Q: Which surface of the target does the binder cover?

A: The target is an amidase from Alphaproteobacteria, possibly just one domain of it. The two-helix minibinder covers a mostly helical face, along with neighboring loop and strand residues.

Q: Here is the target: MKGDNRIANRAARYLVWVPAALVAFYVAISWSGWRHQAAQAAGLGARMTCSCRYVEGRGLESCQQDLAGMPWMALVRYGDDPAARRVTASIPMMAERSAGLREGFGCLPDKP

And the starting binder: DIKKFIKIIIFLILFHFLNNFLQKISDEIIKEVVKEPEGEEKERLEYELEDYLFQLRIKLQGKFVKEFLDEFRRLQ

What are your answers based on?

A: Structures and outcomes alike are computed, not measured, and each design is judged at its predicted interface. Every replacement is in the binder, and every mutant is compared with the parent, the best design up to that point.

Q: D51, on the binder's second helix, lies against the target's L44 and forms a salt bridge with its R47. Give me a call on D to E at position 51: keep, cut, or indifferent?

A: Indifferent; predicted binding is flat, so the parent stays. The longer glutamate keeps both contacts and also packs against R47. Elsewhere one salt bridge forms and another breaks, perhaps cancelling out.

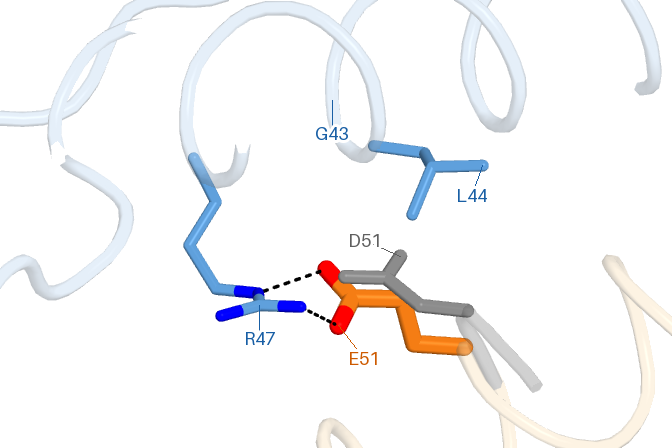
D to E at position 51 beside target G43, L44 and R47, with the old side chain gray, the new one orange and target residues blue. These views use one predicted model apiece and draw its polar contacts as dashes; only those that persist from model to model count as bonds in the text.

Q: On the first helix, H16 touches target Y26, I29 and S30, and Q23 hydrogen-bonds to target H36. On the second, F54 rests on target Q37, Q40, A41 and L44. Is weaker binding predicted with H to Q at position 16, Q to N at 23 and F to K at 54?

A: Yes, far weaker binding is predicted. No reliable pose emerges. Burying lysine's charge where a ring sat is a plausible cause, though three changes share the blame.

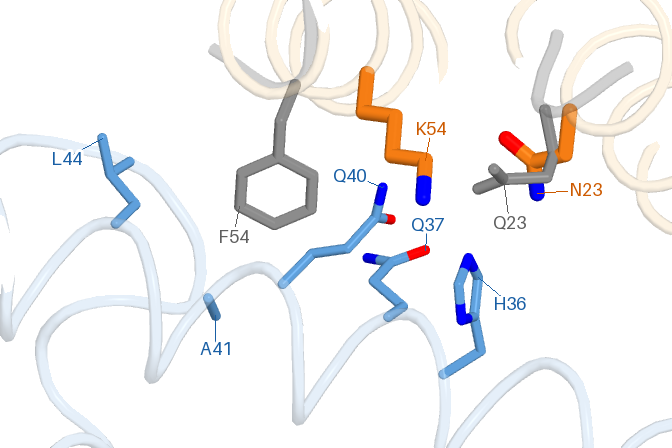
F to K at position 54 and Q to N at 23, overlaid on the parent's pose, near target H36, Q37, Q40, A41 and L44.

Q: R57 hydrogen-bonds to target Q40, while K7 and D70 have no steady partner. Do K to I at position 7, R to Q at 57 and D to K at 70 improve binding?

A: No, the prediction is roughly neutral. Q57 only grazes Q40, and binder E50 loses its hydrogen bond to that residue too, so both bonds seem dispensable.

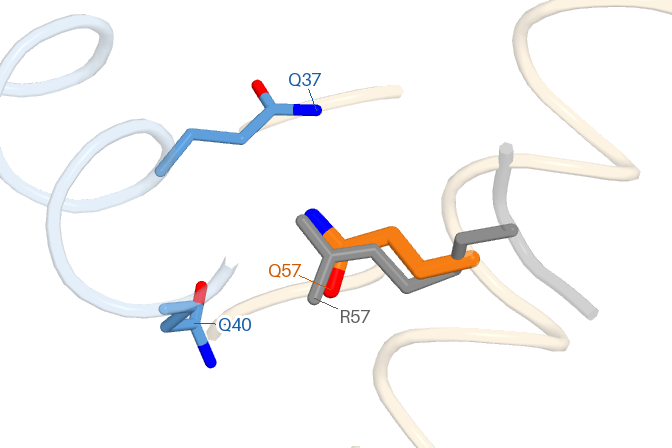
R to Q at position 57, with target Q37 and Q40.

Q: Can you tell me whether F to M at position 54 alone, in that patch around target A41 and L44, damages the interface?

A: Yes, predicted binding suffers badly, and the binder's placement becomes uncertain. Methionine is hydrophobic too, so the site probably needs the ring's broad, rigid shape.

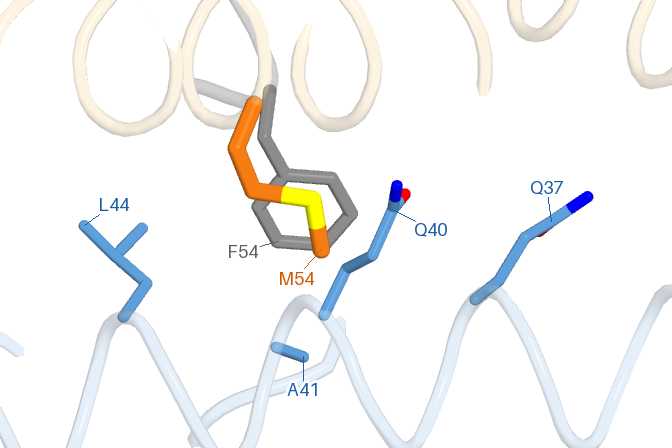
F to M at position 54, with target Q37, Q40, A41 and L44.

Q: Binder E40 forms a salt bridge with target R102 and touches F105. Take E to Q at position 40, with H to M at 16 and F to L at 54 in the two helical patches. Is association less stable?

A: Yes, it is predicted to be much less stable, with no trustworthy pose. Leucine may fill the ring's space poorly, but its effect isn't isolated.

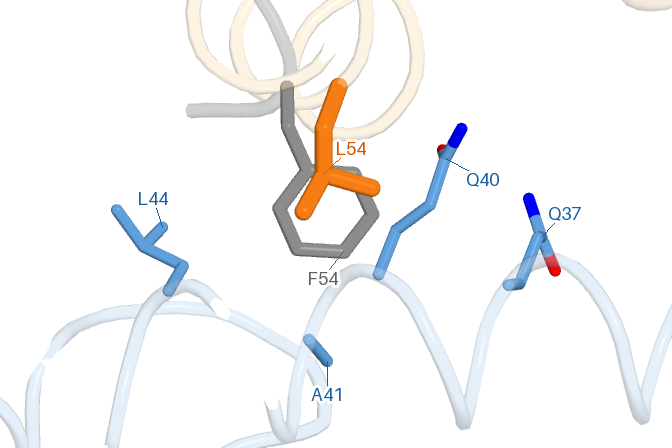
F to L at position 54, with target Q37, Q40, A41 and L44.

Q: L12 leans on target Y26, and Q61 hydrogen-bonds to target Q37 and W72. Tell me plainly whether L to I at position 12, F to Q at 54 and Q to F at 61 help or harm.

A: They harm predicted binding severely, leaving no dependable arrangement. Losing the ring at 54 could be enough, and a new one at 61 does not rescue the mutant.

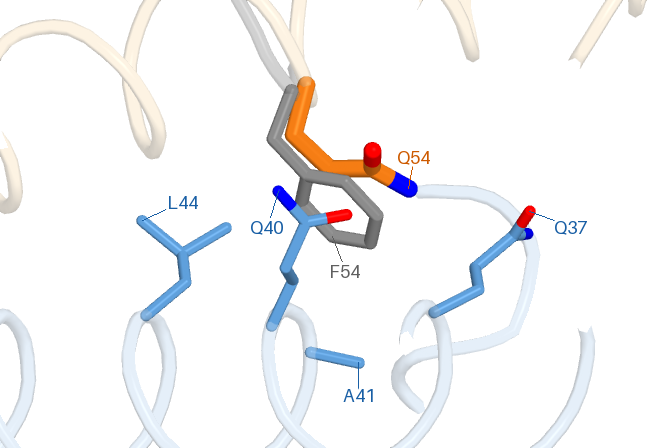
F to Q at position 54, overlaid on the parent's pose, with target Q37, Q40, A41 and L44.

Q: Q55 sits against target L44 and M70. Your call on Q to L at position 55?

A: Indifferent; computed binding is level. Leucine keeps L44 but leaves M70, and binder I58 and Q61 lose target W72. A better hydrophobic match may offset those losses.

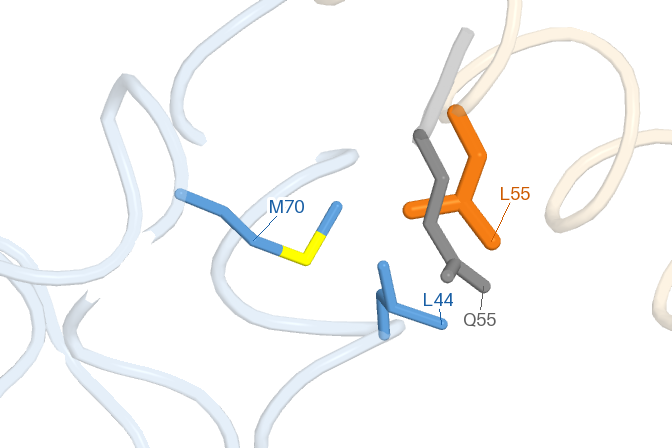
Q to L at position 55, with target L44 and M70.

Q: Binder Y47 lies on the target's R47 and P109. Would one expect Y to N at position 47 to bind less well?

A: No, comparable binding is expected. Asparagine reaches both partners, which suggests this site can do without a ring.

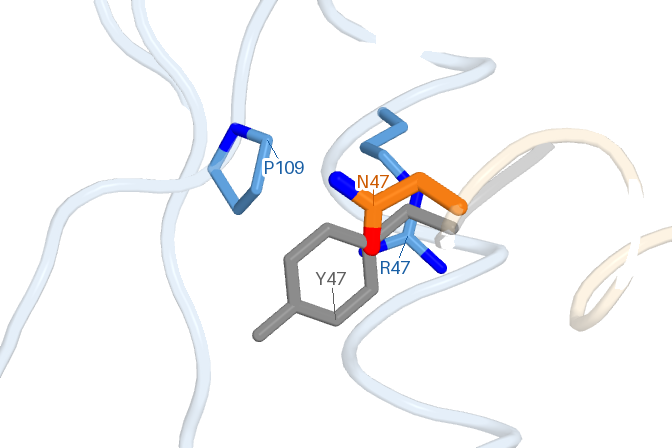
Y to N at position 47, with target R47 and P109.

Q: Back to Q55, beside target L44 and M70. Does Q to Y at position 55 improve binding?

A: No, predicted binding is worse, and the pose is unresolved. Since leucine is tolerated, tyrosine may simply be too bulky.

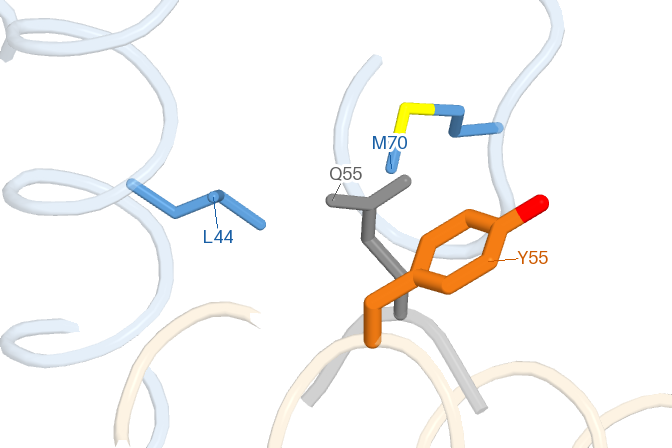
Q to Y at position 55, with target L44 and M70.

Q: Does R to L at position 57, replacing the hydrogen-bond partner of target Q40, damage the interface?

A: No, binding likely holds in the prediction. Leucine merely brushes target Q37, and binder R44 slips off target L108. Again the arginine's bond looks optional.

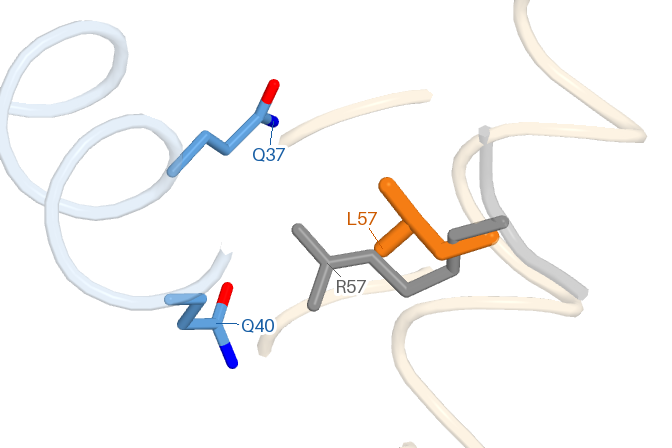
R to L at position 57, with target Q37 and Q40.

Q: I2 has no steady contact, E40 meets target R102 and F105, and D51 meets target L44 and R47. Do I to L at position 2, E to L at 40 and D to E at 51 make association less stable?

A: No, modelled association becomes more stable, and this mutant is the new parent. L40 gives up the salt bridge but keeps F105, a natural partner for leucine. E51 keeps its bridge and adds packing on R47. Binder E43 pairs with target K111, while binder R44 leaves L108. The replacement at 51 was neutral alone, so the gain presumably involves the others, most plausibly L40, as L2 stays out of contact.

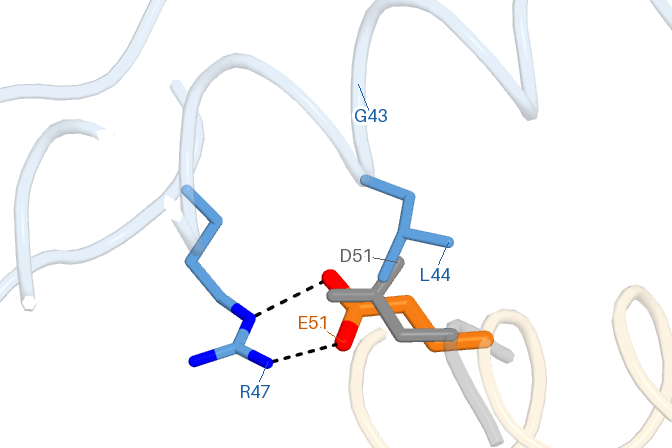
D to E at position 51, with target G43, L44 and R47.

Q: Q23 bonds to target H36, E51 pairs with target R47, and F54 fills its patch. Plainly, do Q to I at position 23, E to K at 51 and F to S at 54 help or harm?

A: They do great harm in the prediction, and no credible pose remains. Lysine would face a like charge and serine would leave a cavity, though neither effect is isolated.

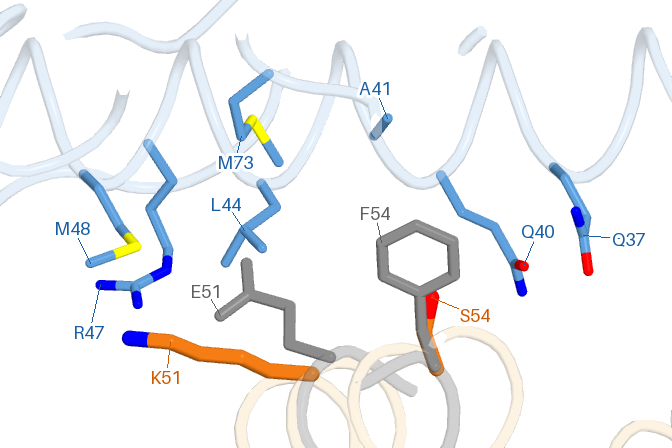
F to S at position 54 and E to K at 51, overlaid on the parent's pose, with target Q37, Q40, A41, L44, R47, M48 and M73.

Q: Keep, cut, or indifferent on F to N at position 54 alone, against target A41 and L44?

A: Cut; predicted binding drops sharply and the docking is uncertain. A small polar amide probably cannot cover that nonpolar surface.

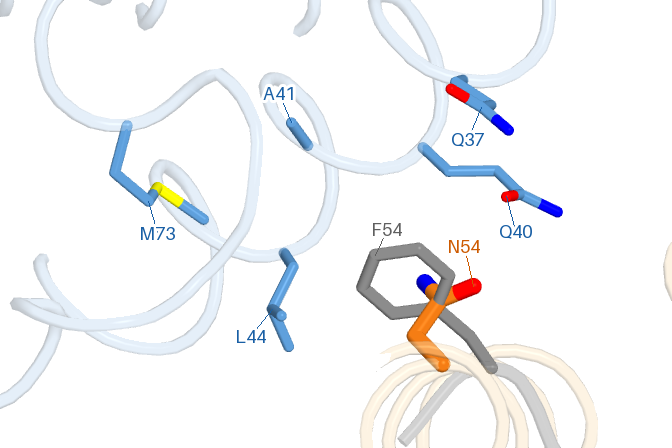
F to N at position 54, with target Q37, Q40, A41, L44 and M73.

Q: Binder Y47 now touches target R47, L108 and P109, E50 bonds to target Q40, and I58 rests on target P71 and W72. Is weaker binding expected from Y to D at position 47, E to D at 50 and I to V at 58?

A: Yes, far weaker binding is expected, without a settled pose. All three side chains shrink, and 47 gains a charge near nonpolar residues. The cause could be any or all of these.

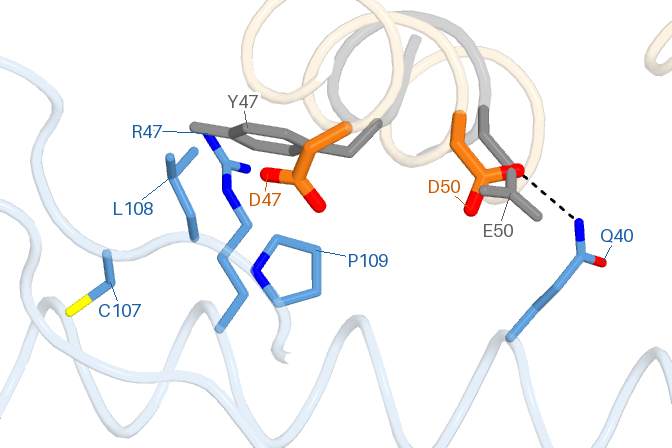
Y to D at position 47 and E to D at 50, with target Q40, R47, C107, L108 and P109.

Q: H16 bonds to target S30, Q23 to H36 and E51 to R47. Do H to Y at position 16, Q to L at 23 and E to M at 51 improve binding?

A: No, predicted binding is much worse, and the binder cannot be placed reliably. Three polar pairings are disturbed at once, which may be too much even with F54 intact.

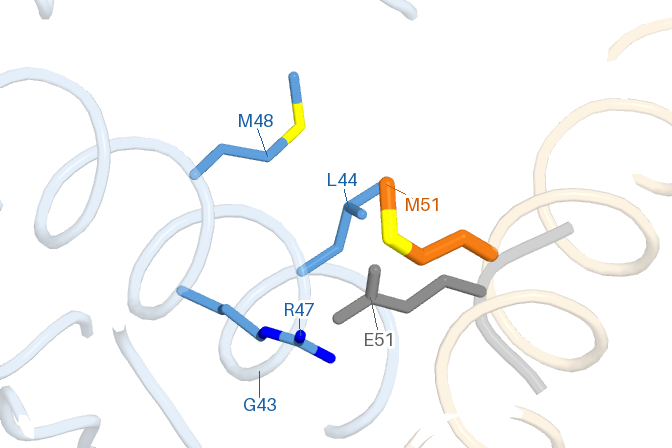
E to M at position 51, with target G43, L44, R47 and M48.

Q: R57 still bonds to target Q40. Does R to H at position 57 damage the interface?

A: No, it likely benefits predicted binding, and the mutant becomes the parent. Histidine only skims target Q37, while binder E50 loses Q40 and I58 loses W72. The contacts don't explain the gain, and neither does losing the charge alone, since leucine was neutral.

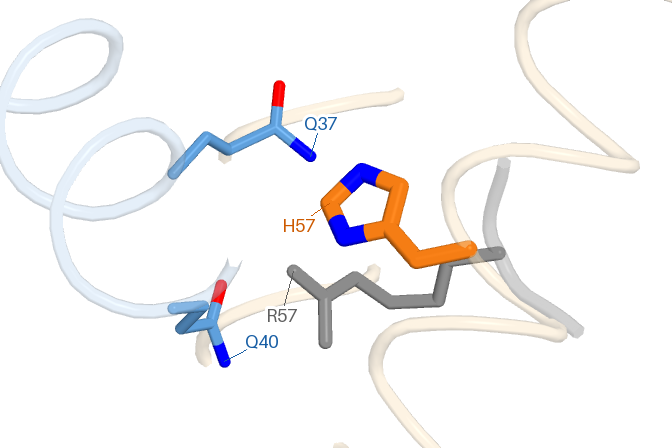
R to H at position 57, with target Q37 and Q40.

Q: Binder R44 grazes target F105, E48 has no steady partner, and Q55 touches target L44 and M70. Do R to I at position 44, E to Q at 48 and Q to M at 55 destabilize association?

A: No, computed association is more stable, and all three pass into the parent. I44 lightly touches target F105 and L108, Q48 stays free, and M55 packs on target L44. Nonpolar side chains facing nonpolar partners may help, but no single replacement can be credited.

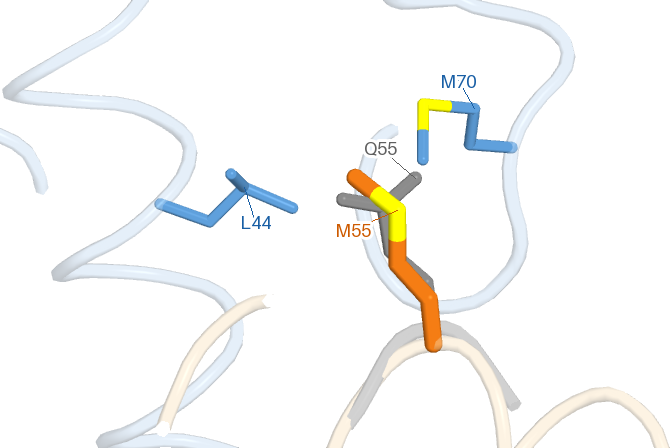
Q to M at position 55, with target L44 and M70.

Q: L40 rests on target F105, while E43 and E46 just reach target R102 and K111 respectively. Do L to F at position 40, E to K at 43 and E to F at 46 help or harm?

A: They harm predicted binding greatly. F40 spreads over target R102, F105 and L108, but F46 finds no steady partner and K43 lands near target K111. Repulsion along this positively charged edge may outweigh the added packing.

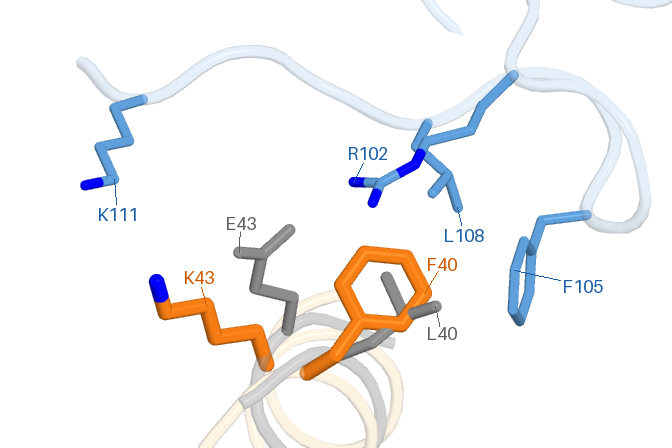
L to F at position 40 and E to K at 43, with target R102, F105, L108 and K111.

Q: Q23 bonds to target H36, F54 now contacts target Q40, A41, L44 and W72, and H57 skims target Q37. Your call on Q to H at position 23, F to V at 54 and H to A at 57?

A: Cut; predicted binding falls steeply, with no convincing pose. Valine probably underfills the ring's site, though the other replacements may contribute.

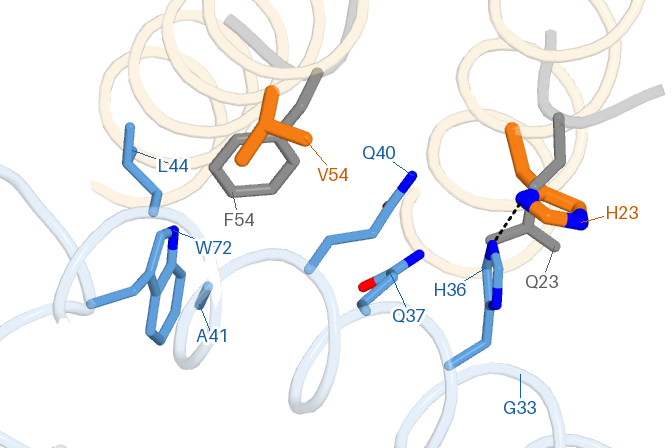
F to V at position 54 and Q to H at 23, with target G33, H36, Q37, Q40, A41, L44 and W72.

Q: Which design comes out best overall?

A: The last parent, carrying L2, L40, I44, Q48, E51, M55 and H57. It is predicted to bind far better than the start, with a confidently modelled interface.

Its sequence: DLKKFIKIIIFLILFHFLNNFLQKISDEIIKEVVKEPEGLEKEILEYQLEEYLFMLHIKLQGKFVKEFLDEFRRLQ

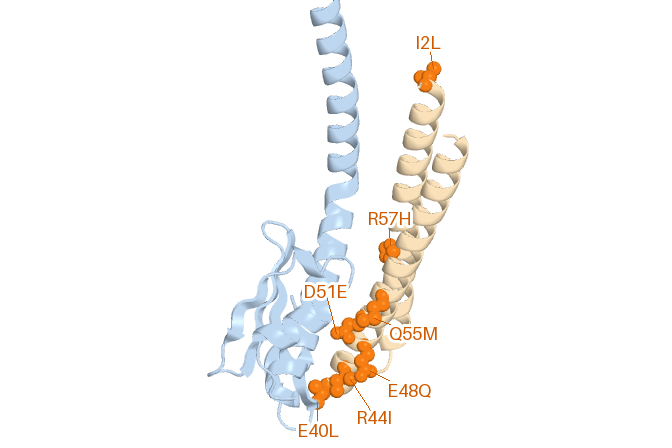
The final complex, with the target pale blue, the binder pale orange and side chains that differ from the start as orange spheres.

Q: What does this target want from a binder?

A: Above all, the predictions favor phenylalanine at 54, against target Q40, A41, L44 and W72. Every mutant lacking it fares far worse, including both single replacements.

Around it, they favor an acid at 51 for target R47, histidine at 57, and moderately sized nonpolar residues at 40, 44 and 55, although those three were adopted only in groups. Position 47 accepts tyrosine or asparagine.

Binder L12, H16 and Q23 hold target Y26, S30 and H36, while I58 and Q61 hold target P71 and Q37. These were changed only in combinations, so keeping them is prudent but their individual worth is unknown.

The predictions argue against tyrosine at 55 and, less directly, against positive charges facing target R47 or K111.